# Shaping a nanobody against the copper chaperone CopZ

The nanobody in this tutorial covers a patch of CopZ, a copper chaperone from Bacteroidota, where a helix lies beside a β-strand and a short loop links the two. All structures and binding outcomes here come from computation, with nothing measured in a laboratory.

Target sequence: MKTLQFTTNINCNCCVAAVKPLLDKESRIQKWHVATGEPQKTLTIETEELNTSDIQSLVGRAGFNAQPR

Starting nanobody: QVQLQESGGGLVQAGGSLRLSCAASGRTEDTHIMGWFRQAPGKEREFVAAISVIDGETKYVDSVKGRFTISRDNSKNTVYLEMNSLKPEDTAVYYCGARDFGGIGWERESDYSYWGQGTQVTVSS

Here is the predicted structure of the unmutated complex.
Amino acid sequence: MKTLQFTTNINCNCCVAAVKPLLDKESRIQKWHVATGEPQKTLTIETEELNTSDIQSLVGRAGFNAQPR
Amino acid sequence: QVQLQESGGGLVQAGGSLRLSCAASGRTEDTHIMGWFRQAPGKEREFVAAISVIDGETKYVDSVKGRFTISRDNSKNTVYLEMNSLKPEDTAVYYCGARDFGGIGWERESDYSYWGQGTQVTVSS
């Protein structure tokens, strides 16, 4: 199990609700969290199989940006 | 830290109804999922139902579908379990749990970081 972290533009509760279906549908993501109270809007991902590029693509499909920290 | 307090348990006859409540306090802004588990005598704690505090999505164990409803209070950190058509096999200690992450495995007890002390539900025949 590895932890991946990203600076994102997921900056509100409805933004979190917009990314939730895409993150939840991906069975290789074990856990995810967005810290919307932080300036960086950190997305934290726990996964064994996915890499940072996979998460960037997934978040991009929801209309948001993720940059690896 | 998140603190969870269950209430609403008791003794009821088969076919009856109860409503359990779970009030969350403390640093609840990080909570994504709240759920109910139960443990009958001599059995392991089992998943009953859970709700996403992000969008209200719900999941249930098959044995309670159509009888139990999980819901949340929009203005407060309180989750409810409405239990209808209760059966003797529903007898258990019901625990409220909370986890800080979304993802898969809502039924996995080990993914919940915060727990209440439990409330006894007894269904007599």
């Amino acid at each position: 199990m590895k932890t991946l972290q990203f600076t994102t533009n997921i900056n509100c509760n409805c933004c979190v609700a917009a990314v939730k279906p895409l993150l939840d549908k991906e069975s290789r993501i074990q856990k995810w969290h967005v810290a919307t109270g932080e300036p960086q809007k950190t997305l934290t991902i726990e996964t064994e199989e996915l890499n940072t590029s996979d998460i960037q693509s997934l978040v991009g499909r929801a209309g948001f940006n993720a940059q690896p920290r | 830290q998140v603190q969870l307090q269950e209430s609403g348990g008791g003794l009821v006859q088969a076919g009856g109804s109860l409503r359990l409540s779970c009030a969350a306090s403390g640093r609840t802004e990080d909570t994504h999922i709240m759920g109910w588990f139960r443990q009958a005598p001599g059995k392991e704690r089992e998943f009953v139902a859970a709700i996403s505090v992000i969008d209200g999505e719900t999941k249930y164990v098959d044995s309670v579908k159509g009888r139990f409803t999980i819901s949340r209070d929009n203005s407060k950190n309180t989750v409810y379990l409405e239990m209808n058509s209760l059966k003797p096999e529903d007898t258990a200690v019901y625990y409220c749990g909370a986890r800080d992450f979304g993802g898969i495995g809502w039924e996995r007890e080990s993914d919940y970081s915060y727990w209440g002390q439990g409330t006894q539900v007894t269904v007599s025949s």

Residues are numbered sequentially along each chain, not by an antibody scheme. In the starting model, the binder's CDR1 loop rests against the target strand at W32 and H33. CDR2 meets the target helix, where binder D55 and E57 form salt bridges with target K20. CDR3 runs along target Q30 to H33.

## I54F

What happens when I54F puts an aromatic ring in CDR2? The mutant is predicted to bind better and becomes the current lead. Isoleucine lies against V16, A17 and K20 of the target helix, while phenylalanine keeps V16 and A17 and trades K20 for N13. The broad, flat ring probably fits this stretch of helix better than a branched chain.

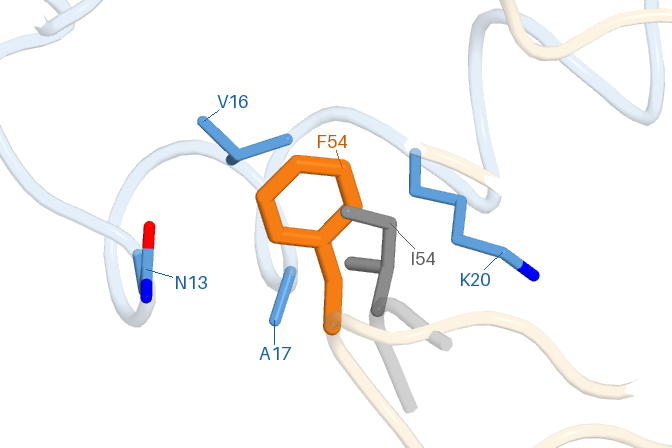
I54F beside target N13, V16, A17 and K20, with the old side chain in gray, the new one in orange and target residues in blue. These views use one predicted model apiece and draw its polar contacts as dashes; only those that persist from model to model count as bonds in the text.

## G103F

How does a ring fare in CDR3, with G103F? Predicted affinity is far lower. Glycine only grazes target D24, Q30, K31 and W32, and with phenylalanine the binder has no reliable placement. The loop may need glycine's small size or backbone freedom here, and G103 stays.

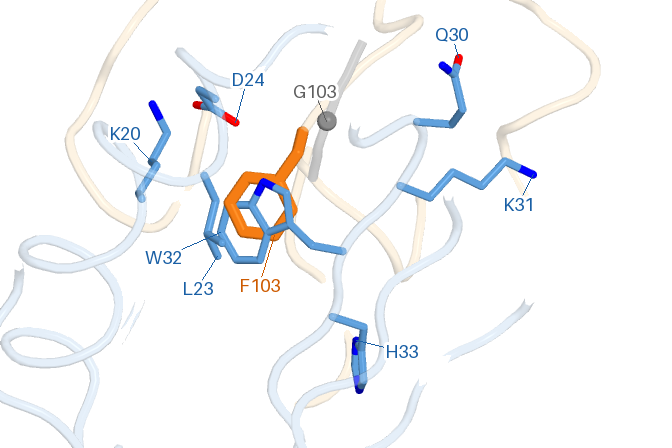
G103F laid onto the earlier design's pose, near target D24, Q30, K31 and W32.

## F54K+E57W

What does F54K+E57W do to CDR2? The pair is predicted to weaken binding sharply and is dropped. It removes both the ring on the target helix and a salt bridge to target K20, and no dependable complex emerges. A new lysine near K20 could be repelled, but the effects of the two swaps cannot be separated.

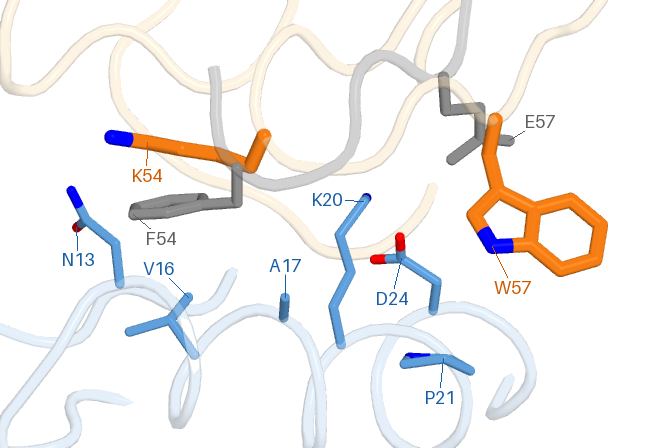
F54K+E57W with target N13, V16, A17, K20 and D24.

## T31I

What comes of T31I, a more hydrophobic residue in CDR1? Predicted affinity is higher, so I31 joins F54 in the current lead. Neither threonine nor isoleucine keeps in steady touch with CopZ, and the salt bridge from binder D111 to target K31 disappears. The contacts do not explain this gain.

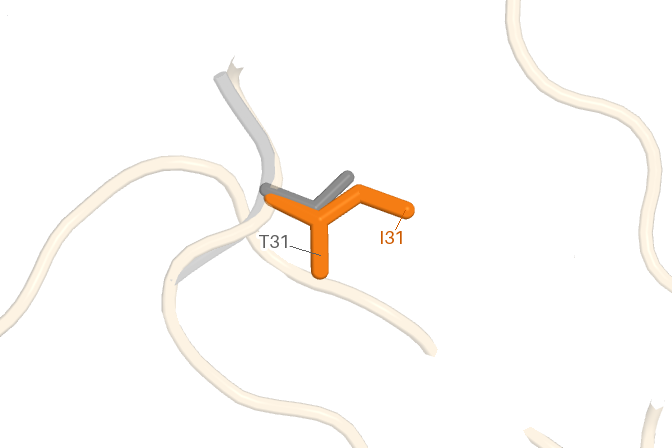
T31I, with no target residue near enough to draw.

## S52D

How does CDR2 respond to another negative charge, S52D? The mutant is predicted to bind far worse, and serine stays. Serine just brushes target K20, whereas aspartate presses against it and forms a salt bridge. Meanwhile, binder D30 and H32 lose their packing against target H33, and H32 loses its hydrogen bond to the backbone of target V34. The new attraction may pull CDR1 out of position.

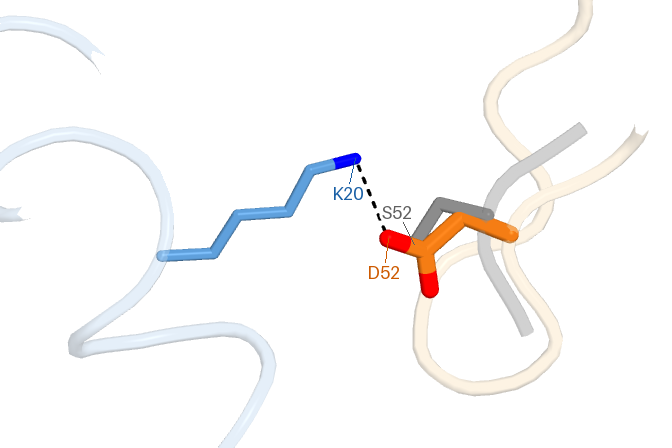
S52D beside target K20.

## H32D

What if the aspartate goes into CDR1, as H32D? This is predicted to weaken binding greatly, so the current lead keeps H32. The histidine rests on target W32 and H33 and hydrogen-bonds to the backbone of target V34. The mutant cannot be placed with confidence, plausibly because a short carboxylate offers neither a ring nor a hydrogen-bond donor.

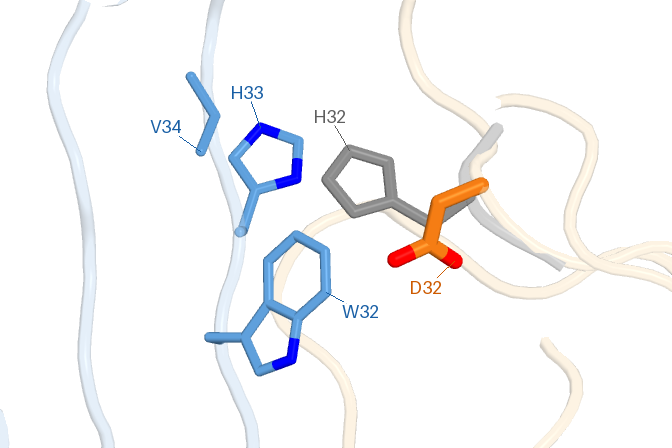
H32D laid onto the earlier design's pose, with target W32, H33 and V34.

## D30G+F54N

Where does D30G+F54N, spanning CDR1 and CDR2, take the design? Predicted affinity is much lower, and neither swap is kept. Binder D30 normally touches target H33, while F54 now covers target N13, V16, A17 and W32. The mutant's pose is uncertain. A small polar amide seems a poor substitute for the ring, though the glycine may contribute too.

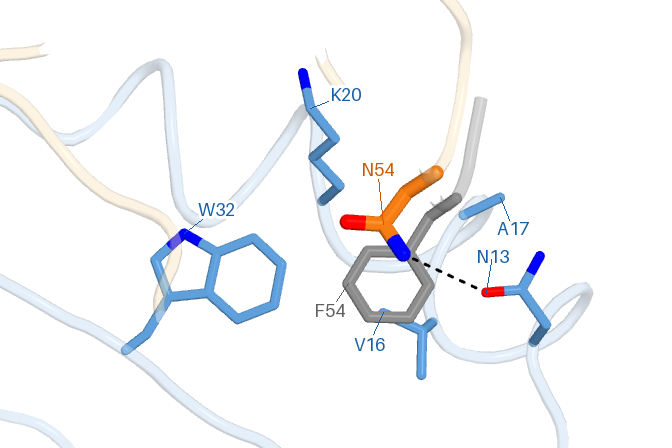
F54N with target N13, V16, A17, K20 and W32.

## S52T

What difference does one methyl group make in CDR2, with S52T? The mutant is predicted to bind far worse and is set aside. Threonine turns serine's glancing contact with target K20 into close packing, while binder F54 loses touch with target W32. As with aspartate, extra bulk here seems to disturb the fit elsewhere.

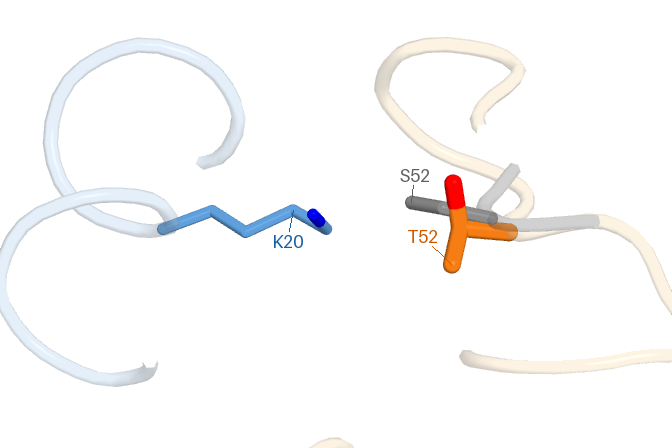
S52T next to target K20.

## D30S+I104R

How does D30S+I104R, in CDR1 and CDR3, turn out? It is predicted to strengthen binding, and both swaps enter the current lead. R104 keeps isoleucine's backbone hydrogen bond with target Q30, packs against target S27 instead of Q30, and adds hydrogen bonds to the backbones of target D24 and E26. Arginine's long, hydrogen-donating side chain plausibly suits the carbonyls exposed where a helix ends.

Binder S30 touches target H33 more lightly than aspartate does, but binder H32 gains a hydrogen bond to H33, and the bridge from D111 to target K31 returns. Neither swap is tried alone, so the gain belongs to the pair.

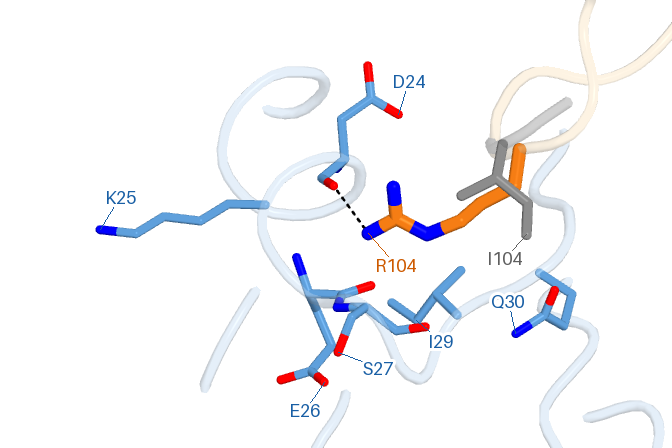
I104R with target D24, E26, S27 and Q30.

## G102R

What about another arginine in CDR3, G102R? Predicted affinity is far lower, and glycine remains. The backbone of G102 hydrogen-bonds directly to that of target W32, bringing the chains close together. The mutant has no trustworthy pose, which suggests that so large a side chain obstructs this approach.

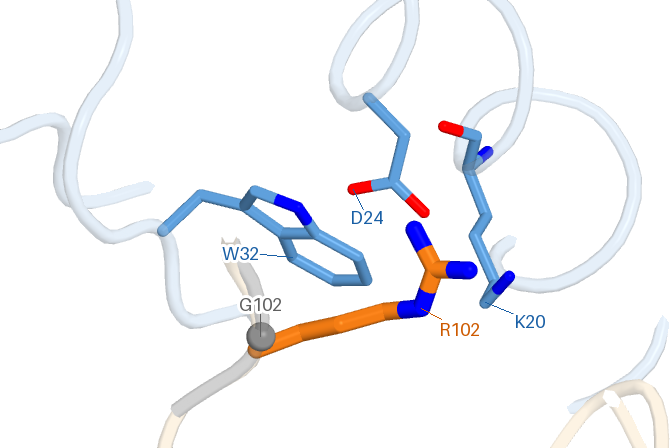
G102R laid onto the earlier design's pose, near target K20, D24 and W32.

## F54L

How does F54L, an exchange of hydrophobic residues in CDR2, compare? It is predicted to bind much worse, so F54 stays. Leucine still meets target V16 and W32 and picks up K20, but gives up N13 and A17. Binder H32 also loses its hydrogen bond to target H33. Shape and reach apparently matter here, beyond hydrophobicity.

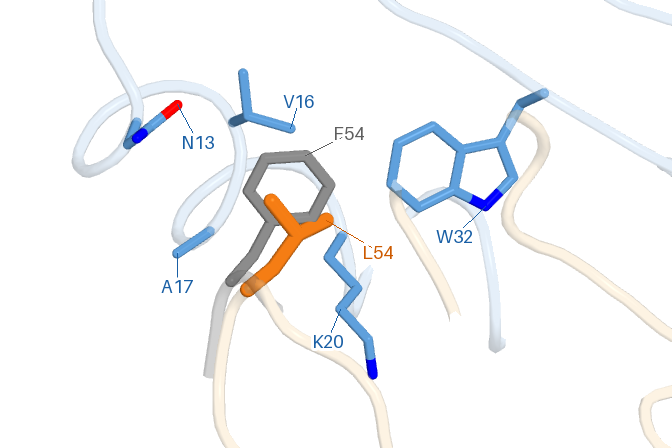
F54L among target N13, V16, A17, K20 and W32.

## G102P

What follows when G102P stiffens CDR3? The swap is predicted to weaken binding severely and is discarded. The model no longer settles on a clear complex. Proline restricts backbone angles and lacks an amide hydrogen, and either could upset the pairing that glycine makes with target W32.

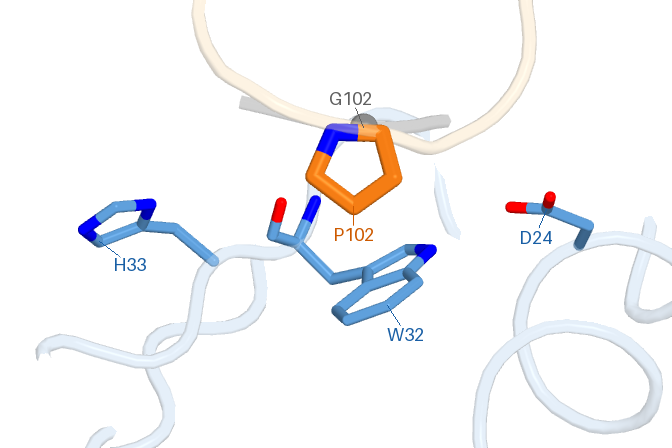
G102P with target D24, W32 and H33.

## F101Q

What is the effect of F101Q, a polar side chain in CDR3? Predicted affinity is much lower, and the current lead is unchanged. Phenylalanine spreads over target K31, W32 and H33, while glutamine retains only K31. Binder H32 also loses its hydrogen bond to target H33, and F54 its contact with target W32. The ring probably helps seat the neighboring loops as well as covering the strand.

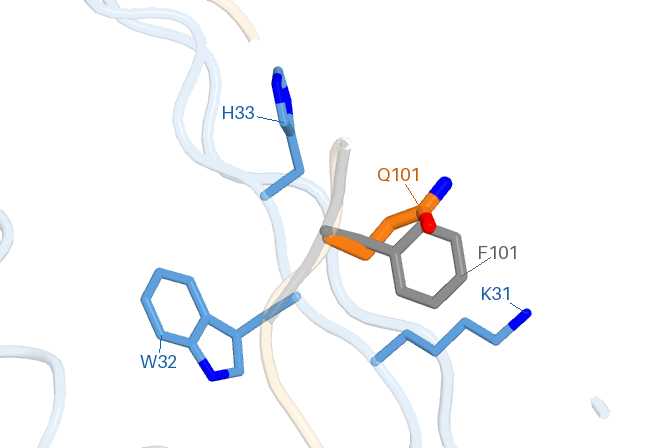
F101Q beside target K31, W32 and H33.

## D111E

What happens when D111E lengthens an acidic side chain in CDR3? The mutant is predicted to bind better and takes over as the current lead. Both acids form a salt bridge with target K31, so the differences lie elsewhere. The backbone of binder S30 gains a hydrogen bond to target H33, H32 settles against target V34, and F101 reaches target T44. In exchange, binder H32 and the D100 backbone lose hydrogen bonds to target H33, and F54 leaves target W32. The extra length may let the binder shift while keeping its charge pair.

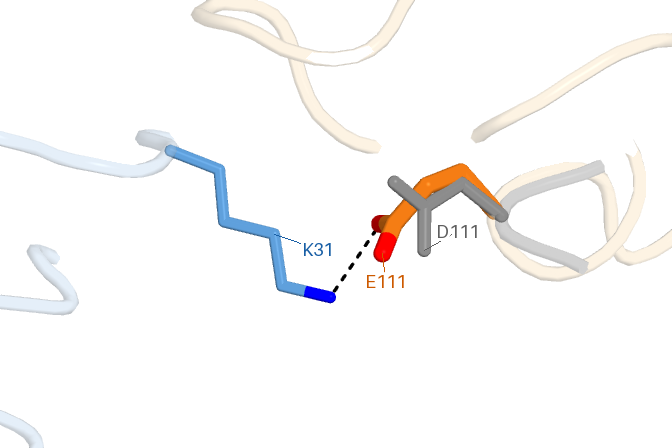
D111E beside target K31.

## H32D with E111

How does H32D behave in the CDR1 of this newer design? It is again predicted to bind far worse and is not kept. Histidine now lies against target W32, H33 and V34 and still bonds to the V34 backbone, while aspartate leaves the pose unresolved. The repeat suggests that histidine's role survives the intervening swaps.

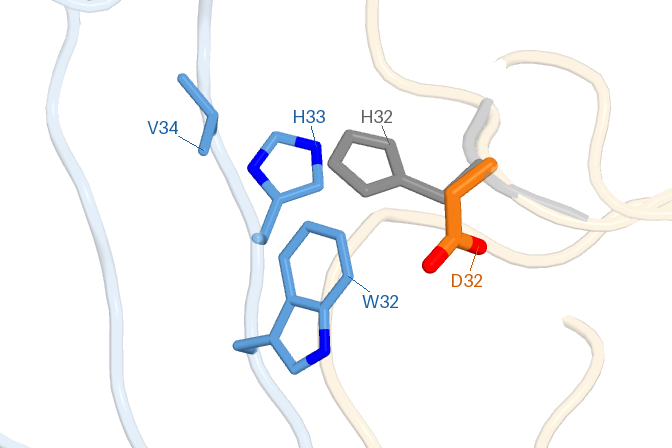
H32D laid onto the earlier design's pose, alongside target W32, H33 and V34.

## G103S

What does a small polar residue do in CDR3, with G103S? Predicted affinity is lower, so glycine stays. Where glycine skims the surface, serine hydrogen-bonds to the backbones of target I29 and Q30, and its own backbone bonds to target D24. Further contacts appear, including binder F54 against target W32. However, binder S30 loses its bond to target H33, H32 its packing on target V34, and F101 its packing on target W32. The gains apparently fail to repay the disturbed fit along the strand.

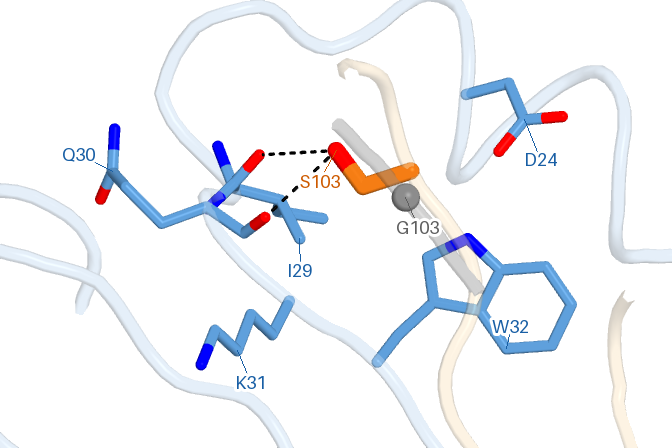
G103S with target D24, I29, Q30, K31 and W32.

## S52T with E111

How does the CDR2 swap S52T fare in the current lead? It is predicted to weaken binding, though less drastically than before, and serine is retained. Threonine again sits more closely against target K20, and this time binder H32 stops packing against target V34. Crowding K20 once more seems to carry a cost at a distance.

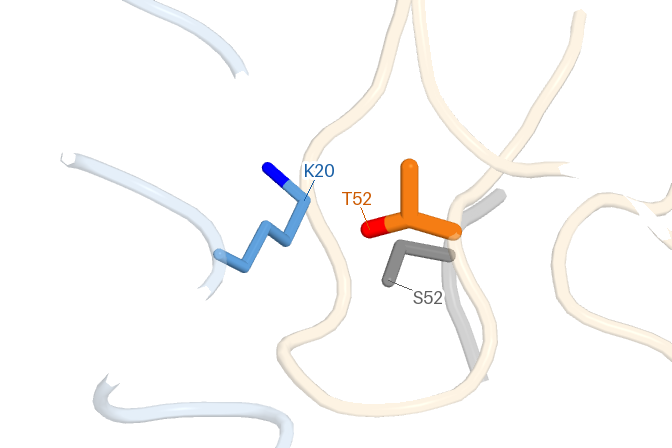
S52T and target K20.

## G103K

What results when G103K adds a positive charge to CDR3? The mutant is predicted to bind far worse and is left behind. In place of glycine's faint contacts, lysine leans on target D24 and hydrogen-bonds to the backbone of target E26. Yet binder S30 loses its bond to target H33, H32 its packing on target V34, and F101 its contact with target T44. Making room for a side chain probably displaces the binder.

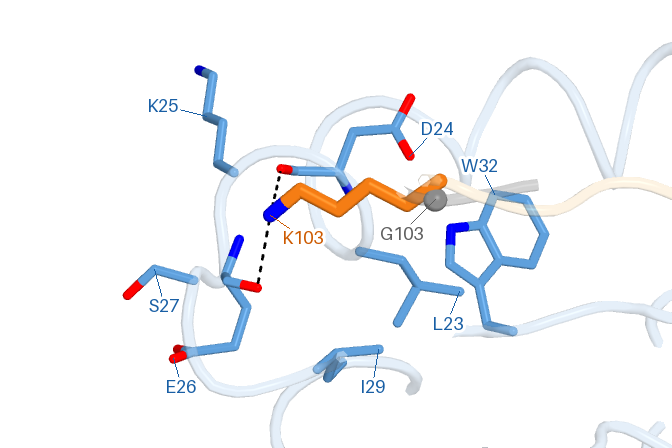
G103K near target D24, E26, I29 and W32.

## F54V+E111D

What does F54V+E111D do across CDR2 and CDR3? Predicted affinity is lower, and neither swap is adopted. Valine touches target V16, A17 and K20 but misses N13, which the ring reaches. Aspartate keeps the salt bridge to target K31, while binder H32 no longer packs against target V34. Since E111D undoes an earlier gain, the decline cannot be assigned to valine alone.

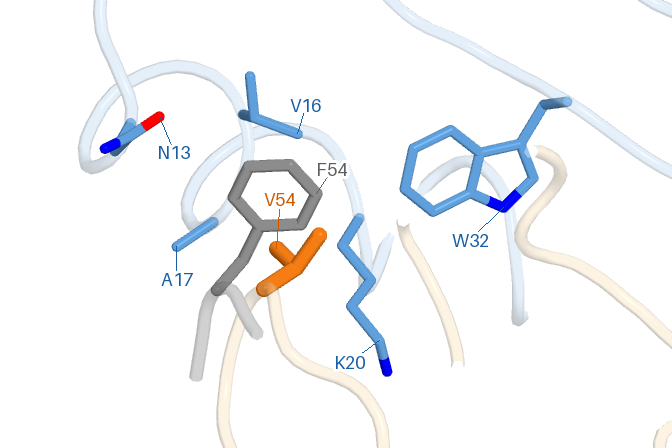
F54V with target N13, V16, A17, K20 and W32.

## What CopZ wants from a binder

The best design overall carries D30S+T31I+I54F+I104R+D111E. It is predicted to bind far better than the starting nanobody, with a confidently modelled interface.

Final nanobody: QVQLQESGGGLVQAGGSLRLSCAASGRTESIHIMGWFRQAPGKEREFVAAISVFDGETKYVDSVKGRFTISRDNSKNTVYLEMNSLKPEDTAVYYCGARDFGGRGWERESEYSYWGQGTQVTVSS

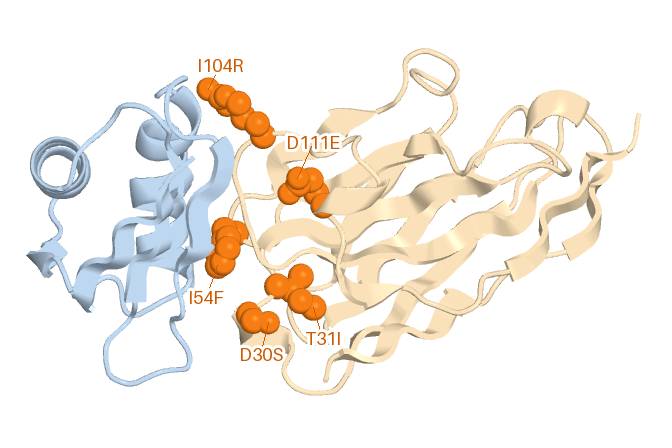
The whole final complex, with CopZ in pale blue, the nanobody in pale orange and the side chains that differ from the start as orange spheres.

The predictions favor rings at three binder positions: F54 on target N13, V16 and A17, F101 across target K31, W32, H33 and T44, and H32 against target W32 to V34, where it also bonds to the backbone. They favor glycine at binder positions 102 and 103, where CDR3 runs close to the strand and G102 pairs with the backbone of target W32.

Around this core, they favor glutamate over aspartate at binder position 111, facing target K31. R104, favored together with S30, reaches the backbone at the end of the target helix. Binder D55 and E57 keep their salt bridges to target K20, although neither is tested alone, and I31 helps for reasons the contacts do not reveal.

The predictions argue against replacing those rings, adding side chains at the two glycines, or enlarging binder S52. A new salt bridge or hydrogen bond can accompany lower predicted affinity, so judge each swap by what happens across the whole interface.